# Tuning an antibody against a bacterial heavy metal transport protein

The target is a bacterial heavy metal transport/detoxification protein, or possibly one domain of it: MKFKVKNVNCINCVNLIKNSLQDEYGPIDIDLENKILNVNLQEEQLENFKNEIQDLGFEIVERI

The starting antibody Fv, numbered sequentially along each chain: VH: EVQLVQSGRGLVRPGGSLRLSCAASGFTSSSVQESWVRQGPGMGLEWVSTIMIYPNLIYYVDSVKGRFTISRDNSKDTLFLHMTSLRAEDTAVYYCAKLYIDFPRNTYSYSWGQGTLVTVSS VL: DIVMTQSPSTLSASVGDRVTITCRASQSISRKLAWYQQKPGKAPKLLMYKASTLQTGVPSRFSGSGSGTEFTLTISSLQTDDFATYYCQKWQYRGQTFGPGTKVEIK

Predicted complex (target, then binder):
């Protein structure tokens, strides 16, 4: 799944997301220039993933 | 490795104001999160406020919103808690804590200050 | 708002005993859980984070397990230095909510 993300403004933001969430959700790819996050989620994981992104201070704006 | 040194104890009357400080010493990488945690007499730990460095957000526990302000002086790596409209229930030892992450190793380090006693009484 | 609970609130044990402390979150926090040790008059000390990763310098007799809503701290062979109160804490940004604590008393 691909998402547009908000508040992801630097490499430390990217590293924080990866360090916090990859153990549970698998590899996370973030295009910092375009603010696009790619992760291999199942549909039942989507709401939890969005909540965990929000808990880190970031936001999923929309699914692409 | 990182040592946090806090300001000395404070005694204030109800309605008064006080500013706590917490300075890092020694070699430090940048922290990712800085927090205040308090402990009332004979009580457990209560989170008070956090400043997130990335993405630079501030949060408070509801009981202190509008009365307490967390801030940093980045040039001195110093965390502050400005407290106003103090009440008796704010009497506690206030600890600062700073979270450090070694991103390449995915390891976390959480440093705590020695605590500052704040007493709010007549 | 996530509520953290701990059990037991107090336990008594002898040197050499295995002790287990349980922490429960009202909603899943994945593995975002830390354990702290606090001795009277001292700041809390981080023992482990991400539920089971030991902080540098923490003795290997301490271990942690769990994910989601239920977590345990185990001390495999209690030492006199382990007399303390133990807190769990969720690591979420709006609220780093602590459990109420478990006091470990050594007989």
């Amino acid at each position: 799944m691909k998402f547009k993300v908000k508040n992801v403004n630097c490499i430390n933001c990217v590293n924080l997301i990866k360090n916090s969430l990859q153990d549970e959700y698998g590899p996370i790819d973030i295009d910092l220039e375009n603010k696009i996050l790619n992760v291999n989620l199942q549909e039942e994981q989507l709401e939890n993933f969005k909540n965990e992104i929000q808990d880190l201070g970031f936001e999923i704006v929309e699914r692409i | 490795e990182v040592q946090l040194v806090q300001s000395g104890r404070g005694l204030v009357r109800p309605g008064g104001s006080l500013r706590l400080s917490c300075a890092a010493s020694g070699f430090t990488s940048s922290s990712v999160q800085e927090s205040w945690v308090r402990q009332g007499p004979g009580m457990g730990l209560e989170w008070v406020s956090t400043i997130m460095i990335y993405p630079n957000l501030i949060y408070y526990v509801d009981s202190v919103k509008g009365r307490f302000t967390i801030s940093r002086d980045n040039s001195k790596d110093t965390l502050f808690l400005h407290m106003t409209s103090l009440r008796a229930e704010d009497t506690a030892v206030y600890y600062c804590a700073k979270l450090y992450i070694d991103f390449p190793r995915n390891t976390y380090s959480y440093s705590w200050g020695q605590g500052t006693l704040v007493t709010v009484s007549s | 708002d996530i509520v953290m609970t701990q059990s037991p609130s107090t336990l008594s044990a002898s040197v050499g005993d295995r002790v287990t402390i349980t922490c429960r979150a009202s909603q899943s926090i994945s593995r975002k859980l830390a354990w702290y040790q606090q001795k009277p008059g001292k700041a809390p000390k981080l023992l482990m984070y991400k539920a089971s990763t030991l902080q540098t310098g923490v003795p290997s007799r301490f271990s942690g397990s769990g994910s989601g809503t239920e977590f345990t701290l185990t001390i495999s062979s209690l030492q006199t230095d382990d007399f303390a109160t133990y807190y769990c804490q969720k690591w979420q940004y709006r609220g780093q909510t602590f459990g109420p604590g478990t006091k470990v008393e050594i007989k």

All structures and effects here are computed predictions, and none has been confirmed by experiment.

## 1. What do histidines do at VH 33 and 54?

The first mutant combines VH Q33H and Y54H. VH Gln33 has no stable contact, while VH Tyr54, in CDR-H2, rests against the target's Cys10 and Asn12 and hydrogen-bonds to the latter. (Residues without a VH or VL tag belong to the target.)

The result is a predicted loss. VH His33 stays out of contact, and VH His54 keeps the packing but drops the hydrogen bond, perhaps because it is shorter. The starting design remains the incumbent, the best so far.

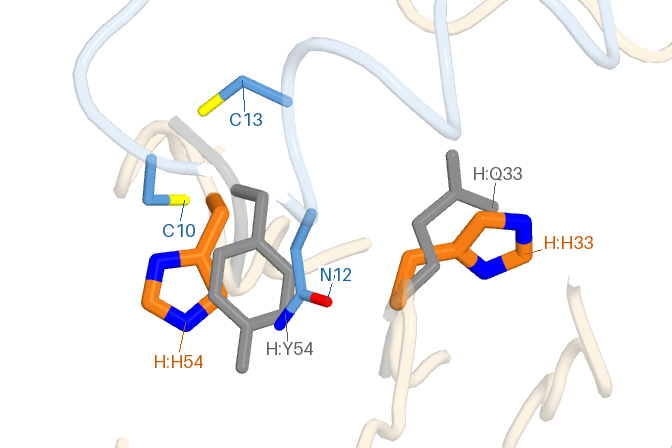
VH Y54H and Q33H with target Cys10, Asn12 and Cys13, showing old side chains in gray, new ones in orange and the target in blue. Throughout, dashed lines are the polar contacts of just the one model drawn; the text goes by what most predictions agree on, which may be fewer bonds.

## 2. How do glycine and arginine fare in CDR-H2?

VH Y54G removes the ring beside Cys10 and Asn12, and VH P55R replaces a proline lying against Asn7, Gly57 and Phe58.

The pair is predicted to weaken binding. VH Arg55 keeps Gly57 and Phe58 and hydrogen-bonds to the Leu56 backbone, but VH Gly54 only grazes Asn9. The missing ring is a plausible cause.

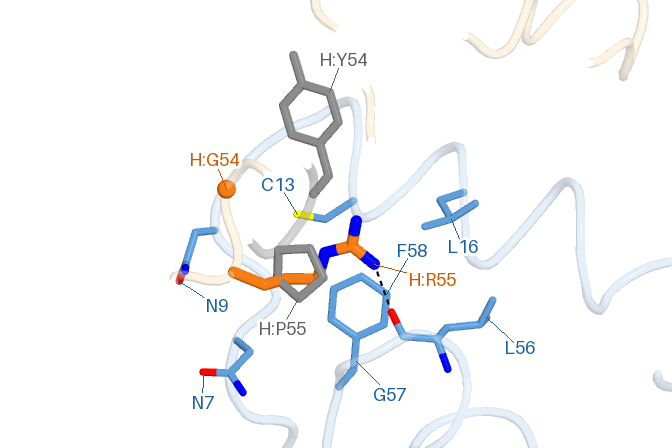
VH P55R and Y54G with target Asn7, Asn9, Leu56, Gly57 and Phe58.

## 3. What happens when VH 59 and VL 93 give up tyrosine?

VH Y59N changes a residue that just brushes Gly57. VL Y93F takes the hydroxyl off a CDR-L3 ring that contacts Leu56.

Predicted binding is essentially unchanged, and the incumbent stays. VH Asn59 makes no lasting contact, while VL Phe93 lies against Asp55 and hydrogen-bonds to it through its own backbone. One contact may simply stand in for another.

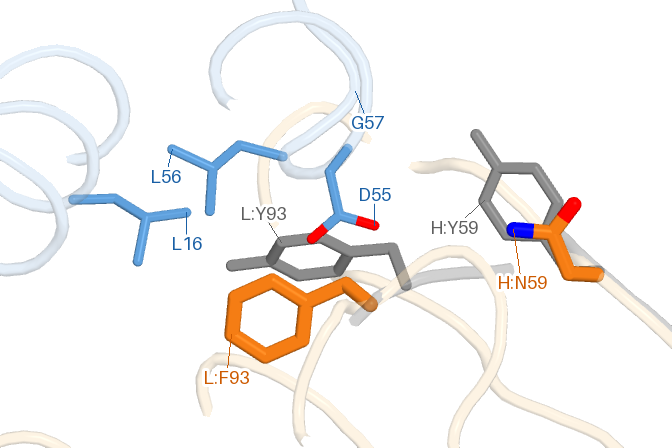
VL Y93F and VH Y59N with target Leu16, Asp55, Leu56 and Gly57.

## 4. Proline or valine at VH 55?

VH P55V alone replaces the proline beside Asn7, Gly57 and Phe58.

This is a predicted gain, and the mutant becomes the incumbent. VH Val55 keeps Gly57 and Phe58. VH Tyr54 gives up Cys10 and its Asn12 hydrogen bond but now meets Leu16, as does VH Val32, and VH Tyr108 hydrogen-bonds to Asn19. Removing proline's backbone constraint may let the loop settle over the hydrophobic Leu16.

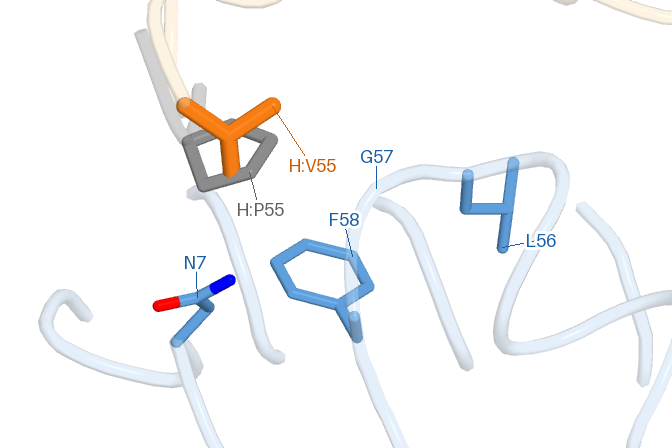
VH P55V with target Asn7, Leu56, Gly57 and Phe58.

## 5. What do the charges at VL 50 and 94 contribute?

Next come VL K50D and R94Q. In CDR-L2, VL Lys50 hydrogen-bonds to the Asn19 backbone. VL Arg94 holds Asp55 through packing, a salt bridge and a hydrogen bond from its own backbone.

Together they bring a predicted loss. VL Asp50 falls out of contact, VL Gln94 bonds only to the Gln54 backbone, and VL Lys32 loses its bridge to Asp55. This acidic surface probably prefers positive partners.

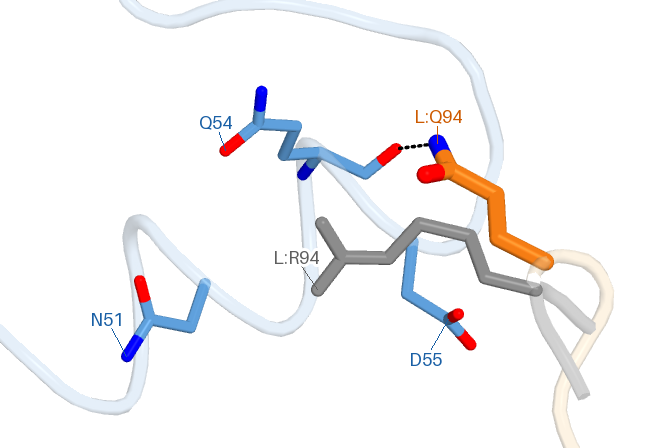
VL R94Q with target Asn51, Gln54 and Asp55.

## 6. How do longer side chains sit at VL 30 and 92?

VL S30Y enlarges a CDR-L1 serine that hydrogen-bonds to Glu24, and VL Q92K replaces a glutamine resting on Asp55.

The mutant is predicted to strengthen binding and takes over as incumbent. VL Tyr30 lies across Asp23 and Glu24 and bonds to the Asp23 backbone, while VL Lys92 only skims Asp55. VL Lys32 trades its bridges to Glu52 and Asp55 for a hydrogen bond to the Ser20 backbone. The broader ring or the added positive charge could be responsible.

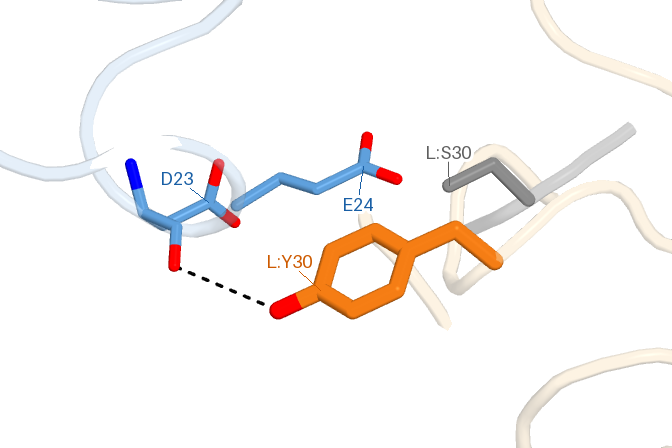
VL S30Y with target Asp23 and Glu24.

## 7. What does asparagine do at VH 52 and VL 32?

VH M52N replaces the methionine against Leu56. VL K32N shortens the lysine that reaches the Ser20 backbone and leans on Glu52.

A large predicted loss follows. VH Asn52 has no stable partner, VL Asn32 hardly reaches Glu52, and VH Tyr54 slips off Cys13. A short, neutral amide likely supplies neither methionine's hydrophobic surface nor lysine's reach.

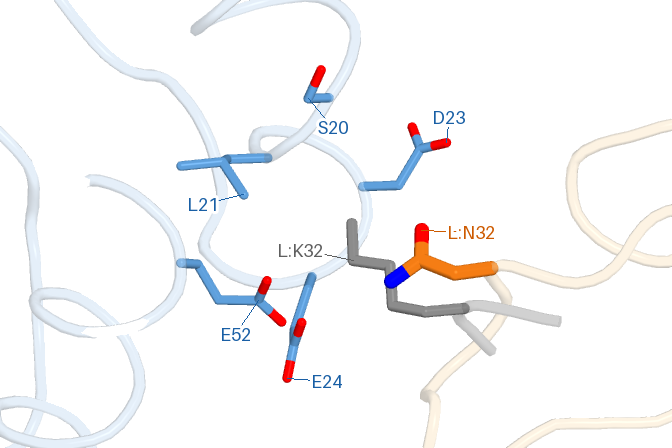
VL K32N with target Ser20, Asp23, Glu24 and Glu52.

## 8. What about threonine at VH 101 and tyrosine at VL 50?

VH I101T alters a CDR-H3 residue in light contact with Leu16 and Asn19. VL K50Y replaces the lysine bonded to the Asn19 backbone.

Predicted binding weakens sharply. VH Thr101 loses touch with the target, and VL Tyr50 merely brushes Asn19 and Ser20. VH Phe103 stops packing against Asn19 and VH Asn106 loses its hydrogen bond there, although both find other contacts with it. Disturbing this cluster may be the cost.

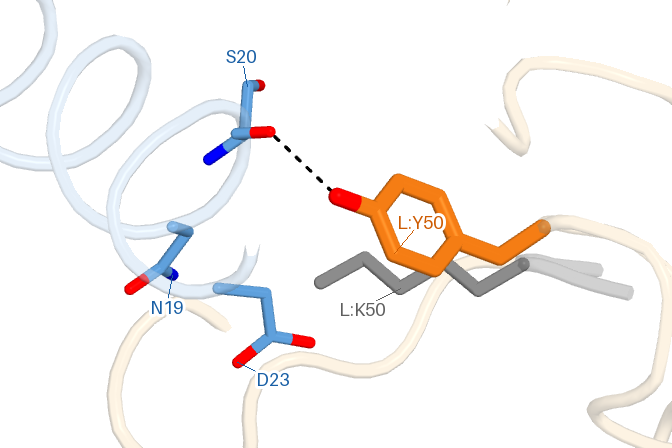
VL K50Y with target Asn19, Ser20 and Asp23.

## 9. What comes of exchanging rings at VH 103 and VL 30?

VH F103Y adds a hydroxyl to the CDR-H3 ring that spans Asn12, Asn15, Leu16 and Asn19 along a target helix. VL Y30H changes the ring on Asp23 and Glu24.

The predicted loss is large. VH Tyr103 retains only Asn15 and Asn19, and VL His30 moves to Asn48. New salt bridges appear, but VH Met52 leaves Leu56 and VL Tyr93 leaves Leu16. The bridges apparently cannot repay the lost hydrophobic contact.

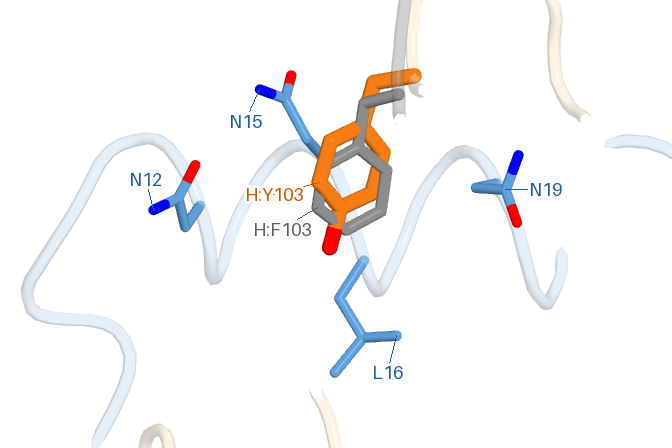
VH F103Y with target Asn12, Asn15, Leu16 and Asn19.

## 10. How does isoleucine at VH 103 pair with glutamine at VL 92?

VH F103I swaps the helix-spanning ring for a branched side chain, and VL K92Q restores the original residue where lysine skims Asp55.

This is predicted to weaken binding greatly. VL Gln92 settles on Asp55 again, but VH Ile103 manages only a glancing contact with Asn15. Hydrophobicity without a broad, flat face seems insufficient, though the reversion may contribute.

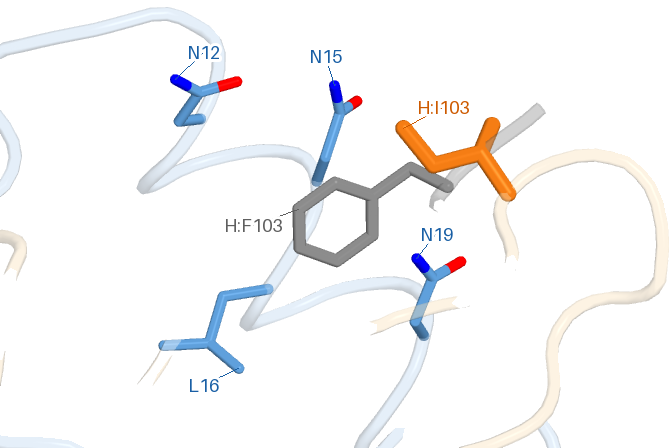
VH F103I with target Asn12, Asn15, Leu16 and Asn19.

## 11. What does histidine at VH 54 do by itself?

VH Y54H returns alone, replacing a tyrosine that now covers Asn12, Cys13 and Leu16.

The outcome is a large predicted loss. VH His54 scarcely meets Cys13, and the damage spreads: VH Met52 loses Leu56, VH Phe103 loses Asn12 and VL Tyr93 loses Leu16. The larger, less polar tyrosine probably helps seat the whole interface.

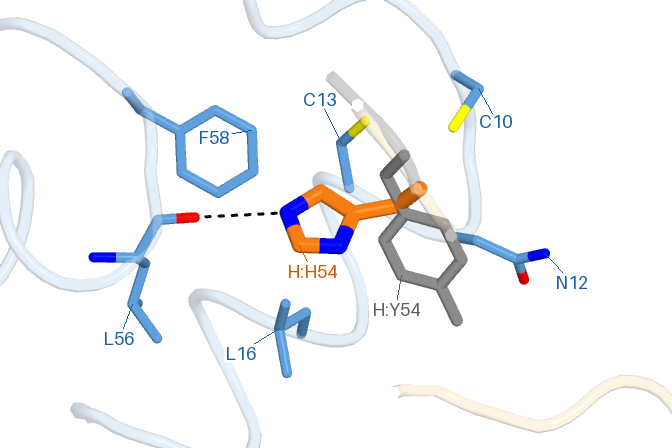
VH Y54H with target Cys10, Asn12, Cys13 and Leu16.

## 12. What do small polar residues do at VH 58 and 59?

VH I58T and Y59S change neighboring CDR-H2 residues, neither in stable contact with the target.

The pair yields a predicted gain and becomes the incumbent. The new residues make no stable contact either. Across in the other chain, VL Lys32 bridges to Glu24, VL Tyr93 hydrogen-bonds to Ser20, and VL Arg94 bonds to the Asp55 backbone. The effect seems indirect, and the contacts do not reveal how it arises.

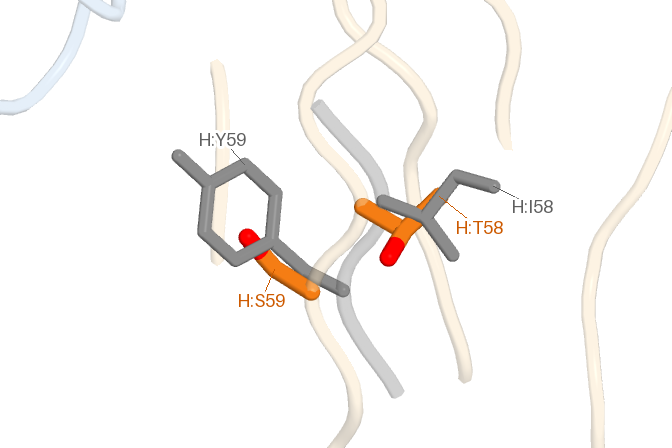
VH Y59S and I58T, with no target residue close enough to draw.

## 13. How do tryptophan at VH 103 and aspartate at VL 30 fare?

VH F103W enlarges the ring along the Asn12 to Asn19 stretch, while VL Y30D replaces the tyrosine on Asp23 and Glu24.

The mutant suffers a large predicted loss. VH Trp103 still covers Asn15, Leu16 and Asn19 and hydrogen-bonds to Asn12. VL Asp30, however, loses the tyrosine's contacts and sits near the like-charged Glu52. That makes aspartate the likelier culprit, although tryptophan is not tested alone.

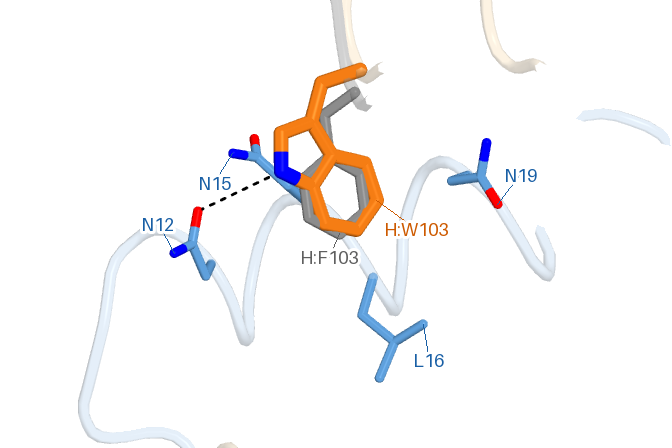
VH F103W with target Asn12, Asn15, Leu16 and Asn19.

## 14. What about arginine at VL 32 with phenylalanine at VL 93?

VL K32R replaces a lysine that bridges to Glu24 and leans on Glu52. VL Y93F changes a tyrosine that now contacts Leu16, Asp55 and Leu56, hydrogen-bonds to Ser20, and bonds to Asp55 through its own backbone.

Binding is predicted to weaken. VL Arg32 bridges both glutamates and bonds to the Ser20 backbone, but VL Phe93 keeps only Asp55. The hydroxyl may matter more than in mutant 3, when it had no bond to Ser20.

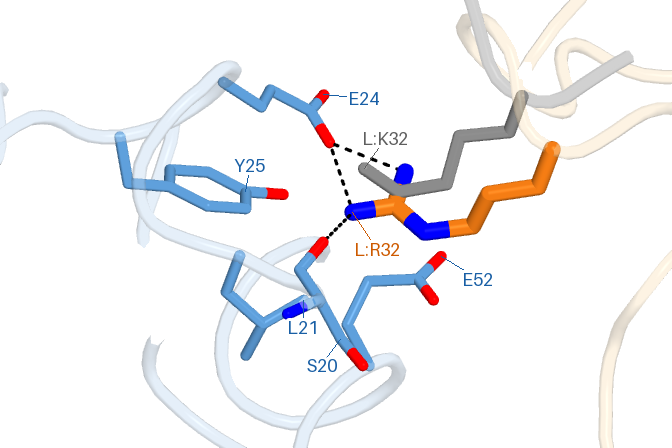
VL K32R with target Ser20, Glu24 and Glu52.

## 15. How does leucine at VH 52 combine with proline at VH 55?

VH M52L replaces the methionine on Leu56, and VH V55P reverts the valine against Gly57 and Phe58.

This comes out as a predicted loss. VH Pro55 regains Asn7, but VH Leu52 only grazes Asp55, Leu56 and Gly57, and VL Tyr93 leaves Leu16. The direction agrees with mutant 4, so leucine's own share is uncertain.

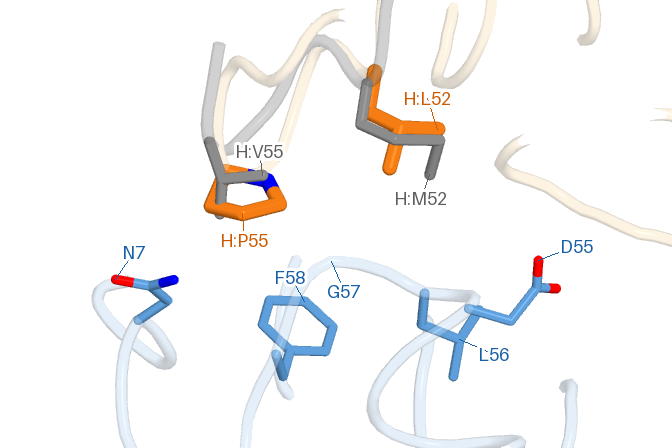
VH V55P and M52L with target Asn7, Asp55, Leu56, Gly57 and Phe58.

## 16. What do leucine at VH 55 and arginine at VL 93 bring?

VH V55L lengthens the side chain beside Gly57 and Phe58. VL Y93R replaces the tyrosine linking Leu16, Ser20, Asp55 and Leu56.

They bring a large predicted loss. VH Leu55 keeps valine's contacts and adds Asn7. VL Arg93 bonds to the Gln54 and Asp55 backbones but abandons Ser20 and both leucines, and VL Lys32 loses both glutamates. Even beside an aspartate, charge appears a poor substitute for this ring.

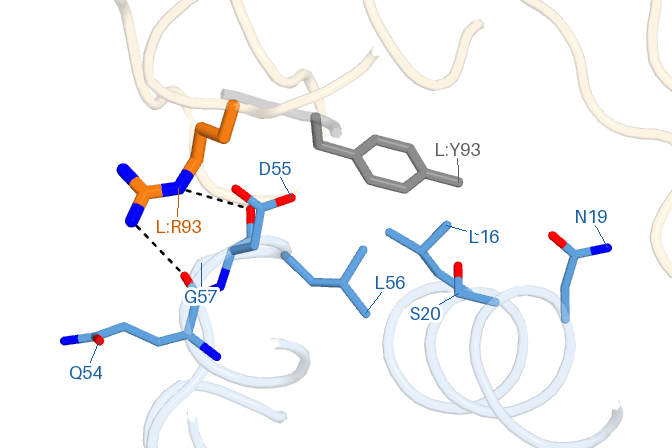
VL Y93R with target Leu16, Ser20, Gln54, Asp55, Leu56 and Gly57.

## 17. What does asparagine do at VL 93?

VL Y93N alone puts a small amide in place of the tyrosine touching Leu16, Ser20, Asp55 and Leu56.

It is predicted to weaken binding. VL Asn93 keeps only the bond from its backbone to Asp55, and VH Met52 loses Leu56. Tyrosine's reach across to both leucines and Ser20 is probably what is missing.

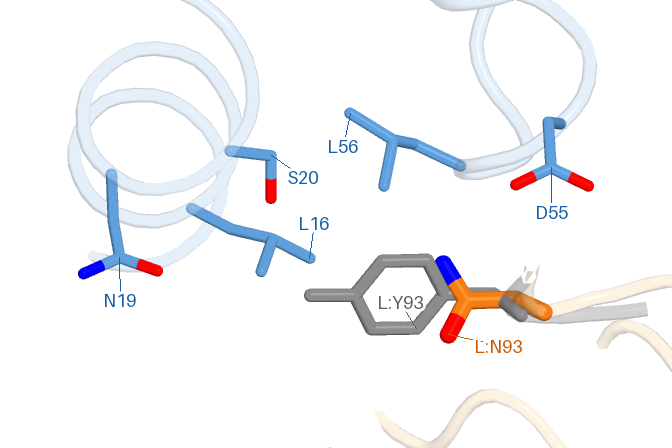
VL Y93N with target Leu16, Ser20, Asp55 and Leu56.

## What does this target want?

The best design is mutant 12, which carries VH P55V, I58T and Y59S with VL S30Y and Q92K. It shows a large predicted gain over the start, and its interface is modelled with confidence.

Its sequence is: VH: EVQLVQSGRGLVRPGGSLRLSCAASGFTSSSVQESWVRQGPGMGLEWVSTIMIYVNLTSYVDSVKGRFTISRDNSKDTLFLHMTSLRAEDTAVYYCAKLYIDFPRNTYSYSWGQGTLVTVSS VL: DIVMTQSPSTLSASVGDRVTITCRASQSIYRKLAWYQQKPGKAPKLLMYKASTLQTGVPSRFSGSGSGTEFTLTISSLQTDDFATYYCQKWKYRGQTFGPGTKVEIK

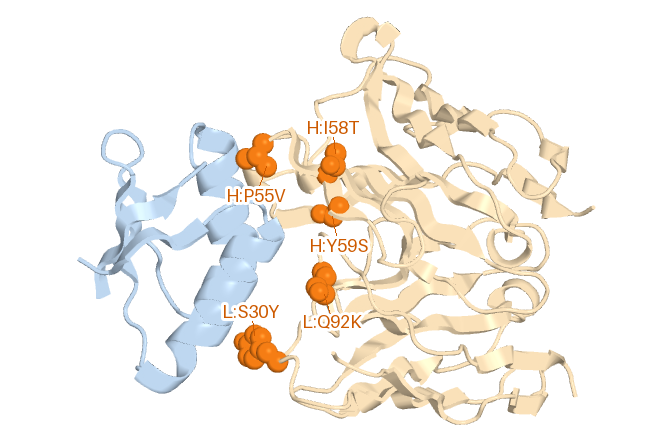
The final complex, with the target in pale blue, the binder in pale orange and side chains that differ from the start as orange spheres.

The predictions favor hydrophobic cover for Leu16 and Leu56. Tyrosine at VH 54, phenylalanine at VH 103 and tyrosine at VL 93 converge on Leu16, with VH Val32 alongside, while VH Met52 joins VL Tyr93 on Leu56. Valine is preferred to proline at VH 55, beside Gly57 and Phe58. The evidence is cleanest at VH 54, VH 55 and VL 93, where single mutations isolate the effect.

Around this center, the predictions favor hydrogen bonds to Asn19 from VH Asn106, VH Tyr108 and VL Lys50. The acidic rim of Asp23, Glu24, Glu52 and Asp55 suits long, positive side chains at VL 32, 50 and 94, and tyrosine at VL 30 with lysine at VL 92 is favored as a pair. So are threonine and serine at VH 58 and 59, away from direct contact.

The changes to avoid, going by these predictions, are shrinking the central rings, putting aspartate near the acidic rim, and trading contact with the leucines for extra salt bridges.